Student: The target is a nitrate ABC transporter ATP-binding protein from Burkholderia, with this sequence: MFLTPSARVFAEFGTQERKLMFADHLLKHVPLAARIRRVLNERPGHRAPRVRFEQELEDFLSDDAAEETLDAVIDWGRYGEVFSYNDKTEVFSLEDVES
The starting nanobody is: QVQLVETGGGLVQPGGSLRLSCTASGFTSSIQKERWVRQAPGKGLEWLSGIYVLLGSTYYADSVKGRFTISRDNAKNTLYLQMNSLQPDDTAVYFCAARVAYYDSSLGRYGRGRYWGQGTQVTVSS

Predicted starting complex, target first:
């Protein structure tokens, strides 16, 4: 199961602090997020299409479940700034991600 | 103003063929992924086939593999389902569905939209 992030990242901290804590939990506890980040780091252009990950999930999940899983991970990954995602092109990247 | 419209349904005898079309209009961005789904009388939705528009790759449920073929004419923004060797069990309302990037002006970025057509009836009966 790739979609069980810690739900305890909270408003008790400042916005930047919450994002850093959330990003740490996301990469440690959501294997799909970690995989996306790793694939992006390994590619020369630091880009990968959504379909690469969606097709991998479809080996194990229904079409709808794979899409829902990726949509959730996309939203979480963008919030935590662990990767960027362009909804128009459906491409993951590290262009706007600070290390 | 955004629409998916299915056509090509109708009455056909067992063993016959039909080609369904789904034409997309009113979208401001390209469609990313499309699929066909059906609902037989008194039953739930059954996912049949899908296509990733840019890649062109396709997939099929086991129940229709070998009999149905999904394809797309990107210039016409039209999705097709060629259905061969139809049997009474294939009687259903057939829907197309699409994943589309849409521009959300309140957020200043693209969002993800999922759209359905109204369906077209296919009846396989002698």
């Amino acid at each position: 199961m790739f979609l069980t992030p810690s739900a305890r990242v909270f408003a008790e901290f400042g916005t930047q602090e919450r994002k850093l804590m959330f990003a740490d939990h996301l990469l440690k506890h959501v294997p799909l997020a970690a995989r996306i980040r790793r694939v992006l780091n390994e590619r020369p252009g630091h880009r990968a299409p959504r379909v690469r990950f969606e097709q991998e999930l479809e080996d194990f999940l229904s079409d709808d479940a794979a899409e829902e899983t990726l949509d959730a991970v996309i939203d979480w990954g963008r919030y935590g700034e662990v990767f960027s995602y362009n909804d128009k092109t459906e491409v993951f990247s590290l262009e706007d991600v600070e290390s | 103003q955004v629409q998916l419209v299915e056509t090509g349904g109708g009455l056909v005898q067992p063993g016959g063929s039909l080609r369904l079309s789904c034409t997309a209009s009113g979208f401001t961005s390209s469609i990313q992924k499309e699929r066909w789904v059906r609902q037989a009388p008194g039953k739930g939705l059954e996912w049949l086939s899908g296509i990733y528009v840019l890649l062109g790759s396709t997939y099929y449920a086991d129940s229709v593999k070998g009999r149905f073929t999904i394809s797309r004419d990107n210039a016409k923004n039209t999705l097709y389902l060629q259905m061969n060797s139809l049997q009474p069990d294939d009687t259903a309302v057939y829907f197309c569905a699409a994943r589309v990037a849409y521009y959300d002006s309140s957020l200043g970025r693209y969002g993800r939209g999922r759209y359905w057509g109204q369906g077209t009836q296919v009846t396989v009966s002698s």

Tutor: Every structure and binding effect here is predicted by computer rather than measured.

Student: What does A to R at position 101 do, in the binder's CDR3, numbering straight along the chain?

Tutor: It is predicted to be harmful. Neither version is placed reliably on the target, so contacts cannot explain why. The start remains the parent sequence.

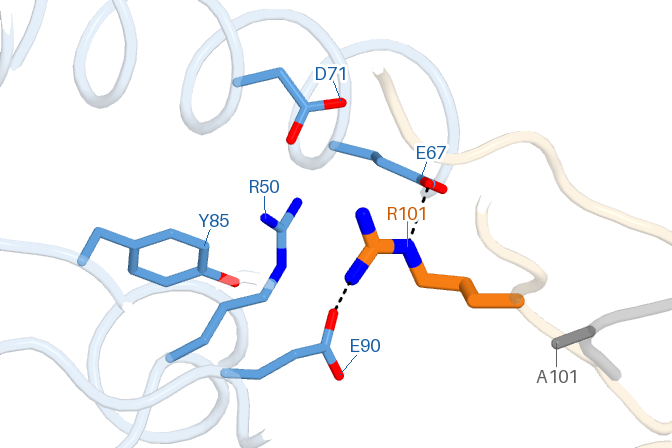
A to R at position 101, with the old binder laid onto the new pose, the old side chain gray, the new one orange, and target R50, E67 and D71 blue. The close-ups each come from a single predicted structure, whose polar contacts are dashed; some don't hold up in repeat predictions, and the text doesn't count them.

Student: And Y to R at position 52, in CDR2?

Tutor: That swap is predicted to be harmless, but brings no gain and is not kept. The binder's position stays uncertain.

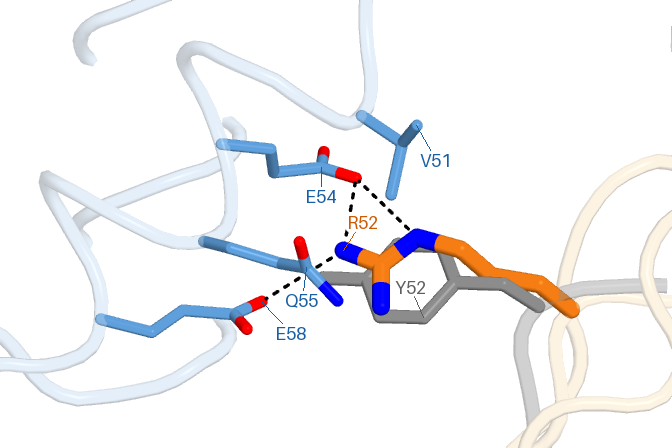
Y to R at position 52, with target V51, E54, Q55 and E58.

Student: What about Q to R at position 32, in CDR1?

Tutor: This mutant is predicted to bind more weakly and is dropped. Again, there is no dependable pose to interpret.

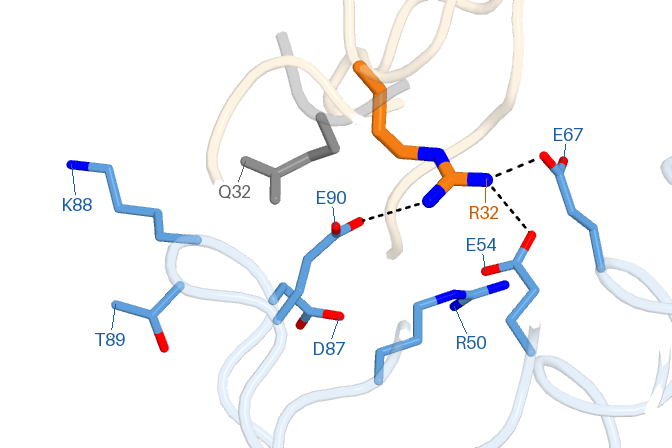
Q to R at position 32, with target D87, K88 and E90.

Student: How does L to V at position 55, in CDR2, fare?

Tutor: It is predicted to bind far more tightly and becomes the parent sequence. The binder now has a defined pose, with its V55 against target V51. The shorter, branched side chain may fit this small nonpolar spot better than leucine does.

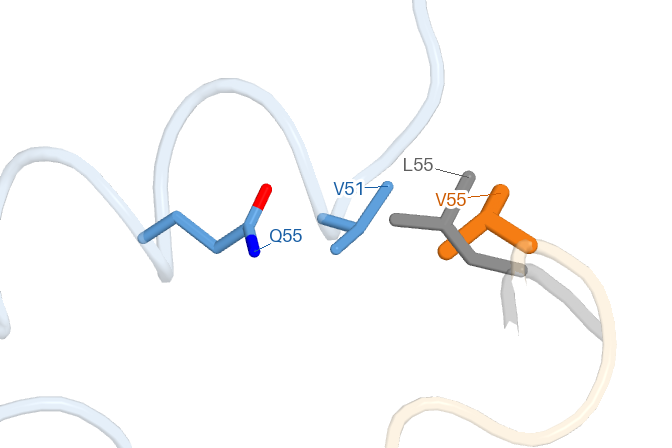
L to V at position 55, with target V51 and Q55.

Student: What happens with R to K at position 114, in CDR3?

Tutor: The swap is predicted to be helpful and is carried forward. Both side chains lie against target E67 and form salt bridges with E67 and D71, but arginine also sits close to the target's positive R50. Lysine probably eases that repulsion. The gain comes even though binder R99 stops resting against target E90.

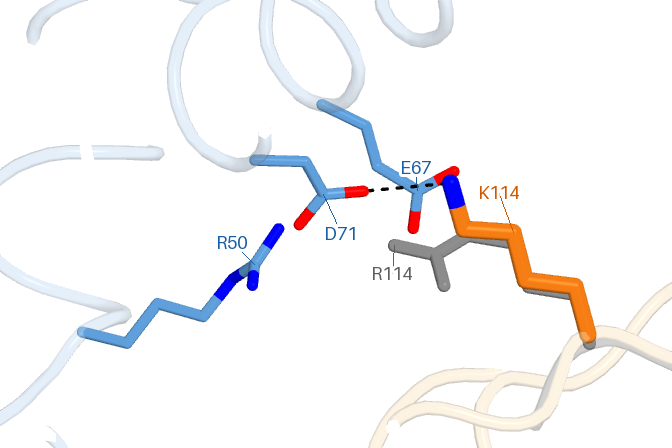
R to K at position 114, with target R50, E67 and D71.

Student: And Y to N at position 52?

Tutor: It is predicted to be very harmful, so tyrosine stays. In the parent sequence, Y52 lies along target helix residues V51, E54, Q55 and E58, and hydrogen bonds to E58. With asparagine the pose becomes uncertain, perhaps because a small amide cannot match the ring's surface or the hydroxyl's reach.

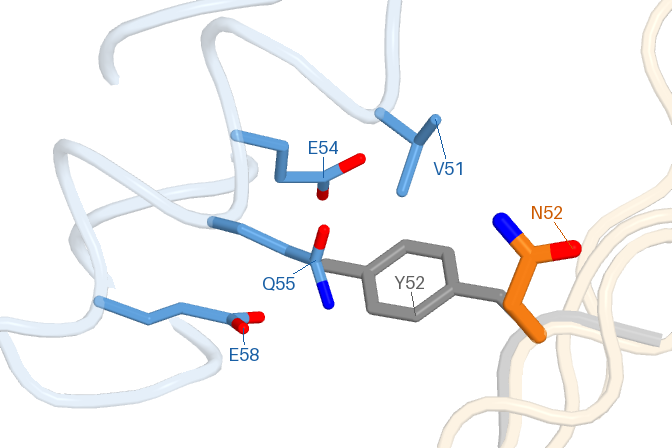
Y to N at position 52, laid onto the earlier pose, with target V51, E54, Q55 and E58.

Student: Suppose Q to Y at position 32 accompanies Y to N at position 52?

Tutor: The pair is predicted to bind far more weakly and is set aside. Binder Q32 hydrogen bonds to the backbone of target loop residues D87 and K88 and touches E90, while Y52 covers the helix. The mutant has no reliable placement. Since the swap at 52 is so damaging alone, the effect at 32 is unclear.

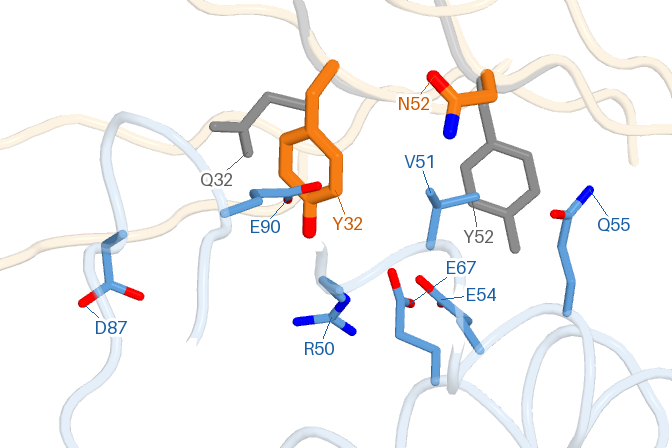
Q to Y at position 32 and Y to N at position 52, laid onto the earlier pose, with target V51, E54, D87 and E90.

Student: What about R to K at position 112, in CDR3?

Tutor: This is predicted to be very harmful, and arginine is retained. Although near target R50 and R78, binder R112 forms salt bridges with D71, D75 and D87 and hydrogen bonds to the D71 backbone. Lysine keeps the charge but loses the defined pose, suggesting that arginine's broad, flat end or its hydrogen bonding geometry matters.

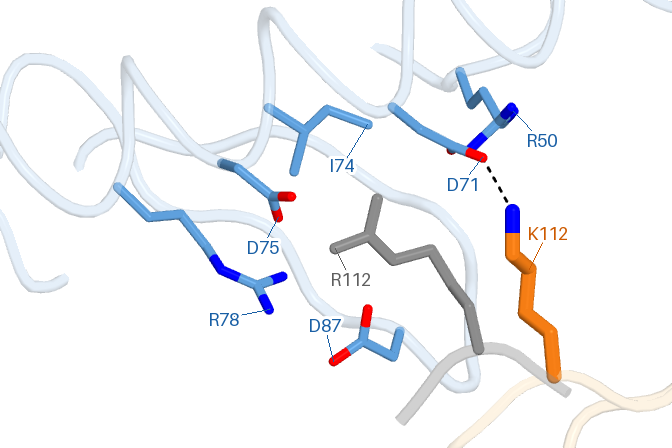
R to K at position 112, with target D71, D75 and D87.

Student: How about K to P at position 114?

Tutor: The mutant is predicted to bind much more weakly and is dropped. Proline cannot make lysine's salt bridges to target E67 and D71, and no clear pose emerges. It also restricts the backbone and lacks an amide hydrogen, which may distort CDR3.

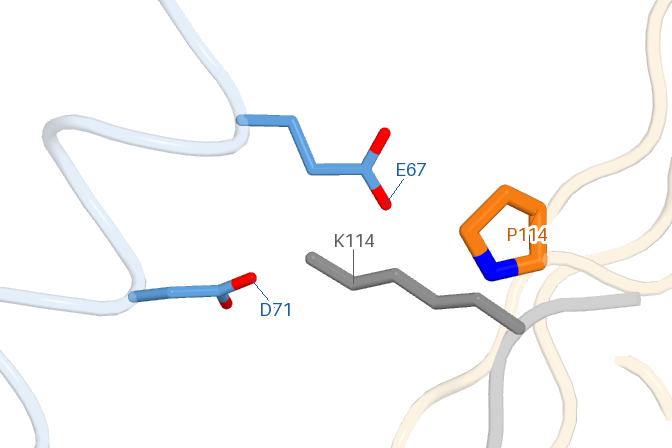
K to P at position 114, with target E67 and D71.

Student: And G to V at position 111, in the same loop?

Tutor: That is predicted to be strongly harmful, so glycine stays. G111 only grazes target D87, and valine finds no consistent contact. Meanwhile binder R112 loses its hydrogen bond to the target D71 backbone, and binder K114 its salt bridge to E67. Glycine probably permits a loop shape that positions these neighbors.

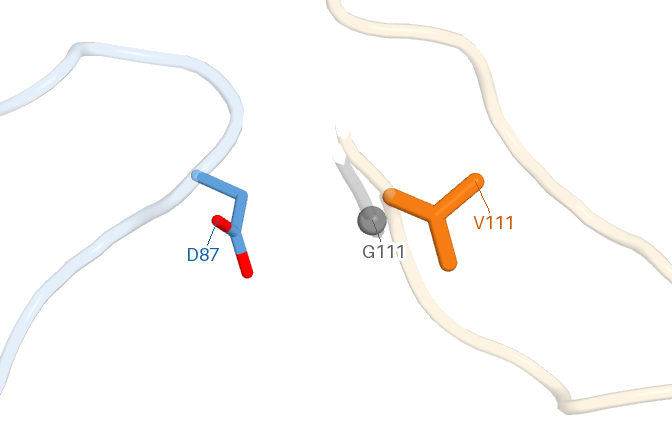
G to V at position 111, with target D87.

Student: What do R to P at position 99 and R to K at position 112 do together?

Tutor: These CDR3 swaps are predicted to be very harmful, and neither is kept. Binder R99 forms salt bridges with target E54, E67 and E90 despite lying against R50, and R112 engages the target's aspartates. The mutant cannot be placed with confidence. Lysine at 112 has that effect alone, so proline's share is unknown.

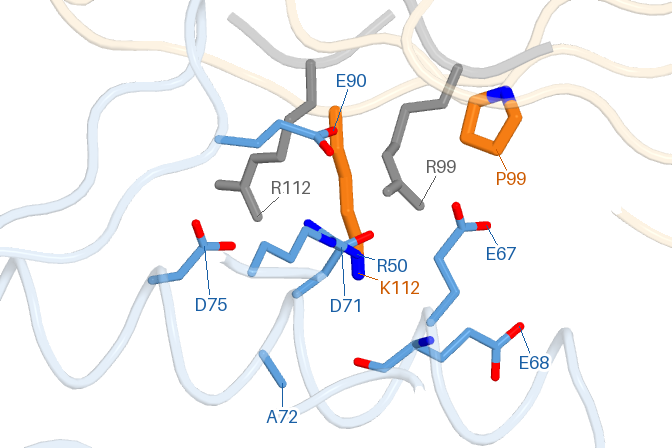
R to P at position 99 and R to K at position 112, laid onto the earlier pose, with target E67, D71, D75 and E90.

Student: What about K to N at position 114?

Tutor: It is predicted to be harmless, though with no gain the parent sequence keeps lysine. Asparagine just brushes target E67 and gives up the salt bridges. Target D87 also loses a backbone hydrogen bond from binder Q32 and close packing with binder R112. Charge at 114 thus seems dispensable, pointing to backbone shape as proline's problem.

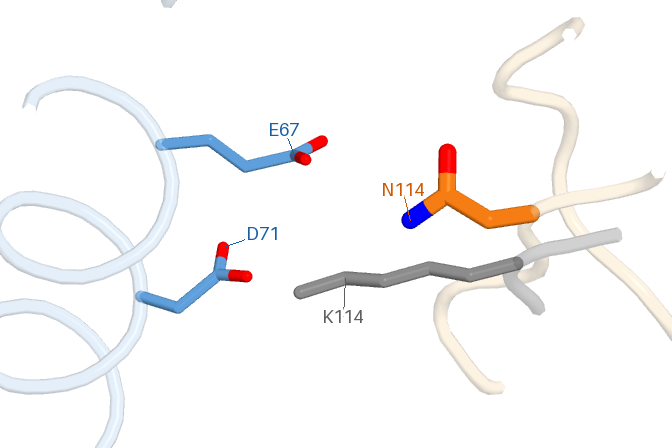
K to N at position 114, with target E67 and D71.

Student: And Y to L at position 52?

Tutor: This mutant is predicted to bind far more weakly and is discarded. Its pose is uncertain. Leucine is nonpolar, but has neither the flat ring that lies along the target helix nor the hydroxyl that reaches E58, so hydrophobicity alone appears insufficient.

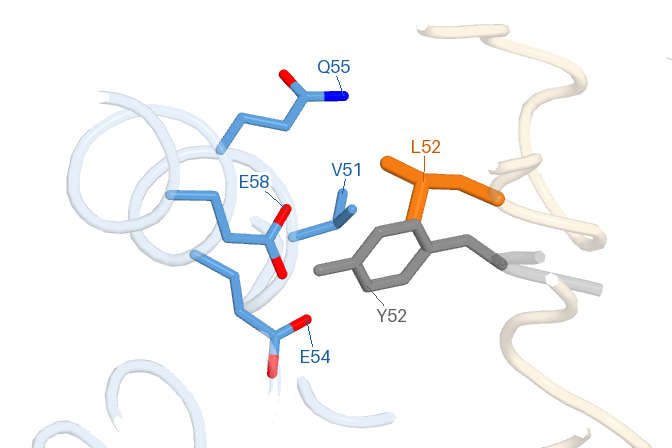
Y to L at position 52, with target V51, E54, Q55 and E58.

Student: How does R to W at position 99 fare?

Tutor: The swap is predicted to be very harmful and is not kept. Tryptophan cannot replace the salt bridges to target E54, E67 and E90, and the binder has no settled position. Lost charge, added bulk or both may outweigh any relief from target R50.

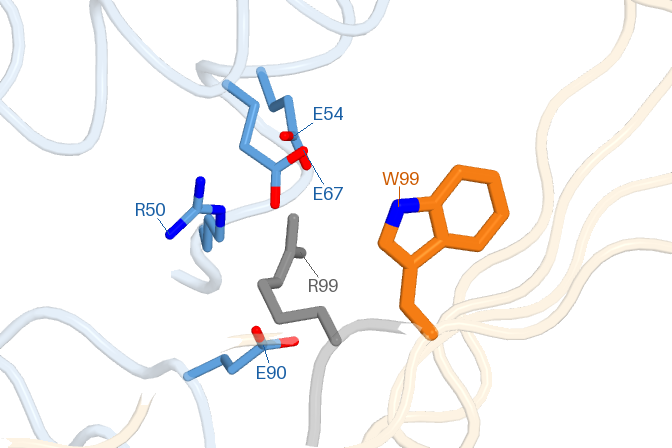
R to W at position 99, with target R50, E54, E67 and E90.

Student: What about R to P at position 35, in CDR1, with Y to G at position 59, in CDR2?

Tutor: That mutant is predicted to bind much more weakly, leaving the parent sequence unchanged. Binder R35 pairs with target D63 and E67, while binder Y59 rests against E58 and D63 and hydrogen bonds to D63. Without them the pose is unreliable. Either swap could also disturb the backbone, and their effects cannot be separated.

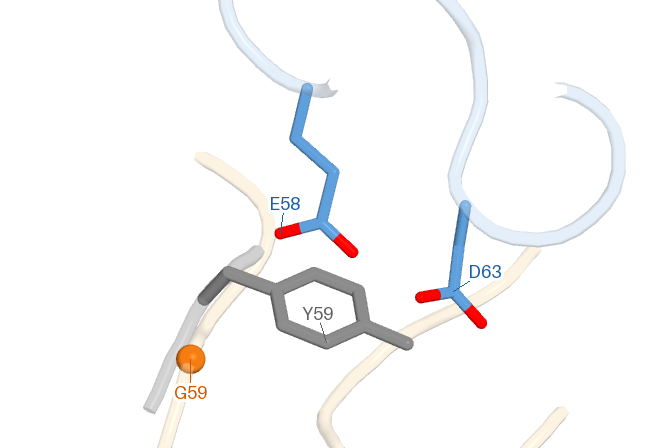
Y to G at position 59, with target E58 and D63.

Student: And S to V at position 57, in CDR2, with R to Y at position 112?

Tutor: Together they are predicted to be helpful, and both are kept. Position 57 trades a hydrogen bond to target Q55 for nonpolar contact with V51. Y112 gives up arginine's salt bridges, but lies against target D87 and hydrogen bonds to it, without putting positive charge near R50 and R78.

Elsewhere, binder K33 exchanges a salt bridge to target E58 for one to E67, binder R35 gains one to D64, and binder L54 meets T89. Binder Q32 loses its bond to the target K88 backbone, and binder R99 stops pressing against R50. Better packing and less repulsion are plausible reasons, but neither swap can be credited alone.

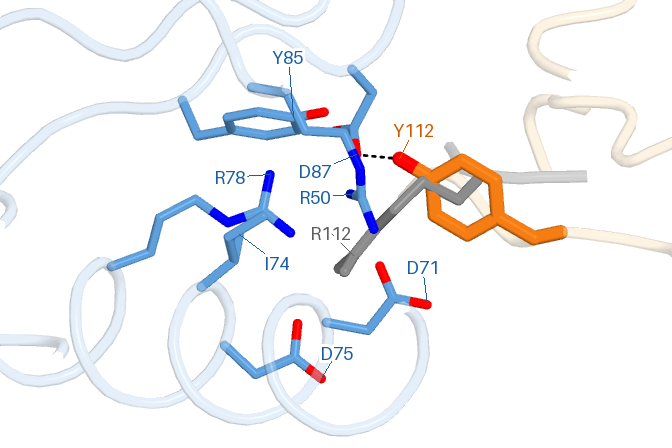
R to Y at position 112, with target R50, D71, D75, R78 and D87.

Student: What about K to Y at position 33, in CDR1, with Y to W at position 52?

Tutor: The combination is predicted to be very harmful and is dropped. Binder K33 forms salt bridges with target E54, D63 and E67, and binder Y52 now hydrogen bonds to E54 and E58. The mutant has no trustworthy pose. The missing charge, the missing hydroxyl at 52 or crowding could each be responsible.

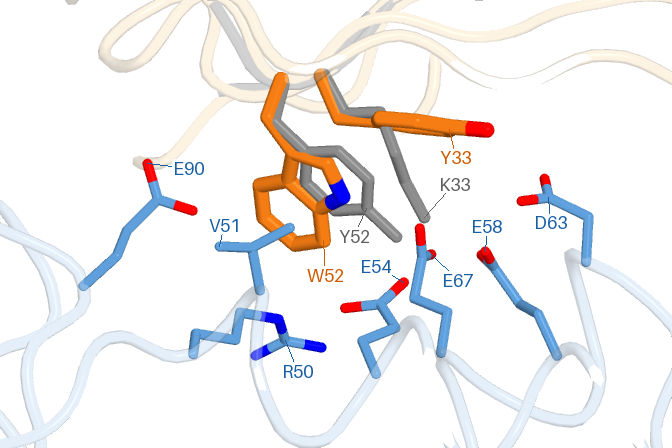
K to Y at position 33 and Y to W at position 52, laid onto the earlier pose, with target E54, E58, D63 and E67.

Student: Which sequence ranks highest overall?

Tutor: The one carrying V55, V57, Y112 and K114. It is predicted to bind far more tightly than the start, with moderate confidence in its interface: QVQLVETGGGLVQPGGSLRLSCTASGFTSSIQKERWVRQAPGKGLEWLSGIYVLVGVTYYADSVKGRFTISRDNAKNTLYLQMNSLQPDDTAVYFCAARVAYYDSSLGRYGYGKYWGQGTQVTVSS

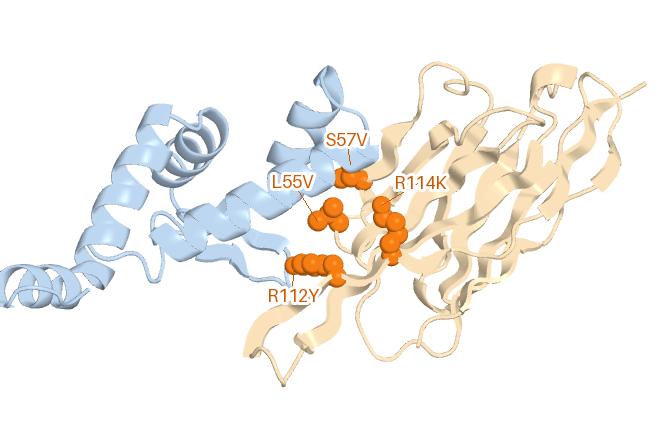
The final complex, with the target pale blue, the binder pale orange and side chains that differ from the start as orange spheres.

Student: So what does this target want from a binder?

Tutor: The predictions favor positive side chains at binder positions 33, 35 and 99, facing the target's acidic E54, D63, D64, E67 and D71. They favor tyrosines at 52 and 59 for packing and hydrogen bonds along the helices, and valines at 55 and 57, although only V57 touches target V51 in the final pose. Binder Q32, Y110 and Y112 hold the target loop around D87, with a flexible glycine at 111. Position 114, which ends up paired with target D64, accepts lysine or asparagine.

They disfavor asparagine or leucine at 52, tryptophan at 99, valine at 111, lysine at 112 and proline at 114. Positive charge also appears to need careful placement, because target R50 and R78 sit among the acids.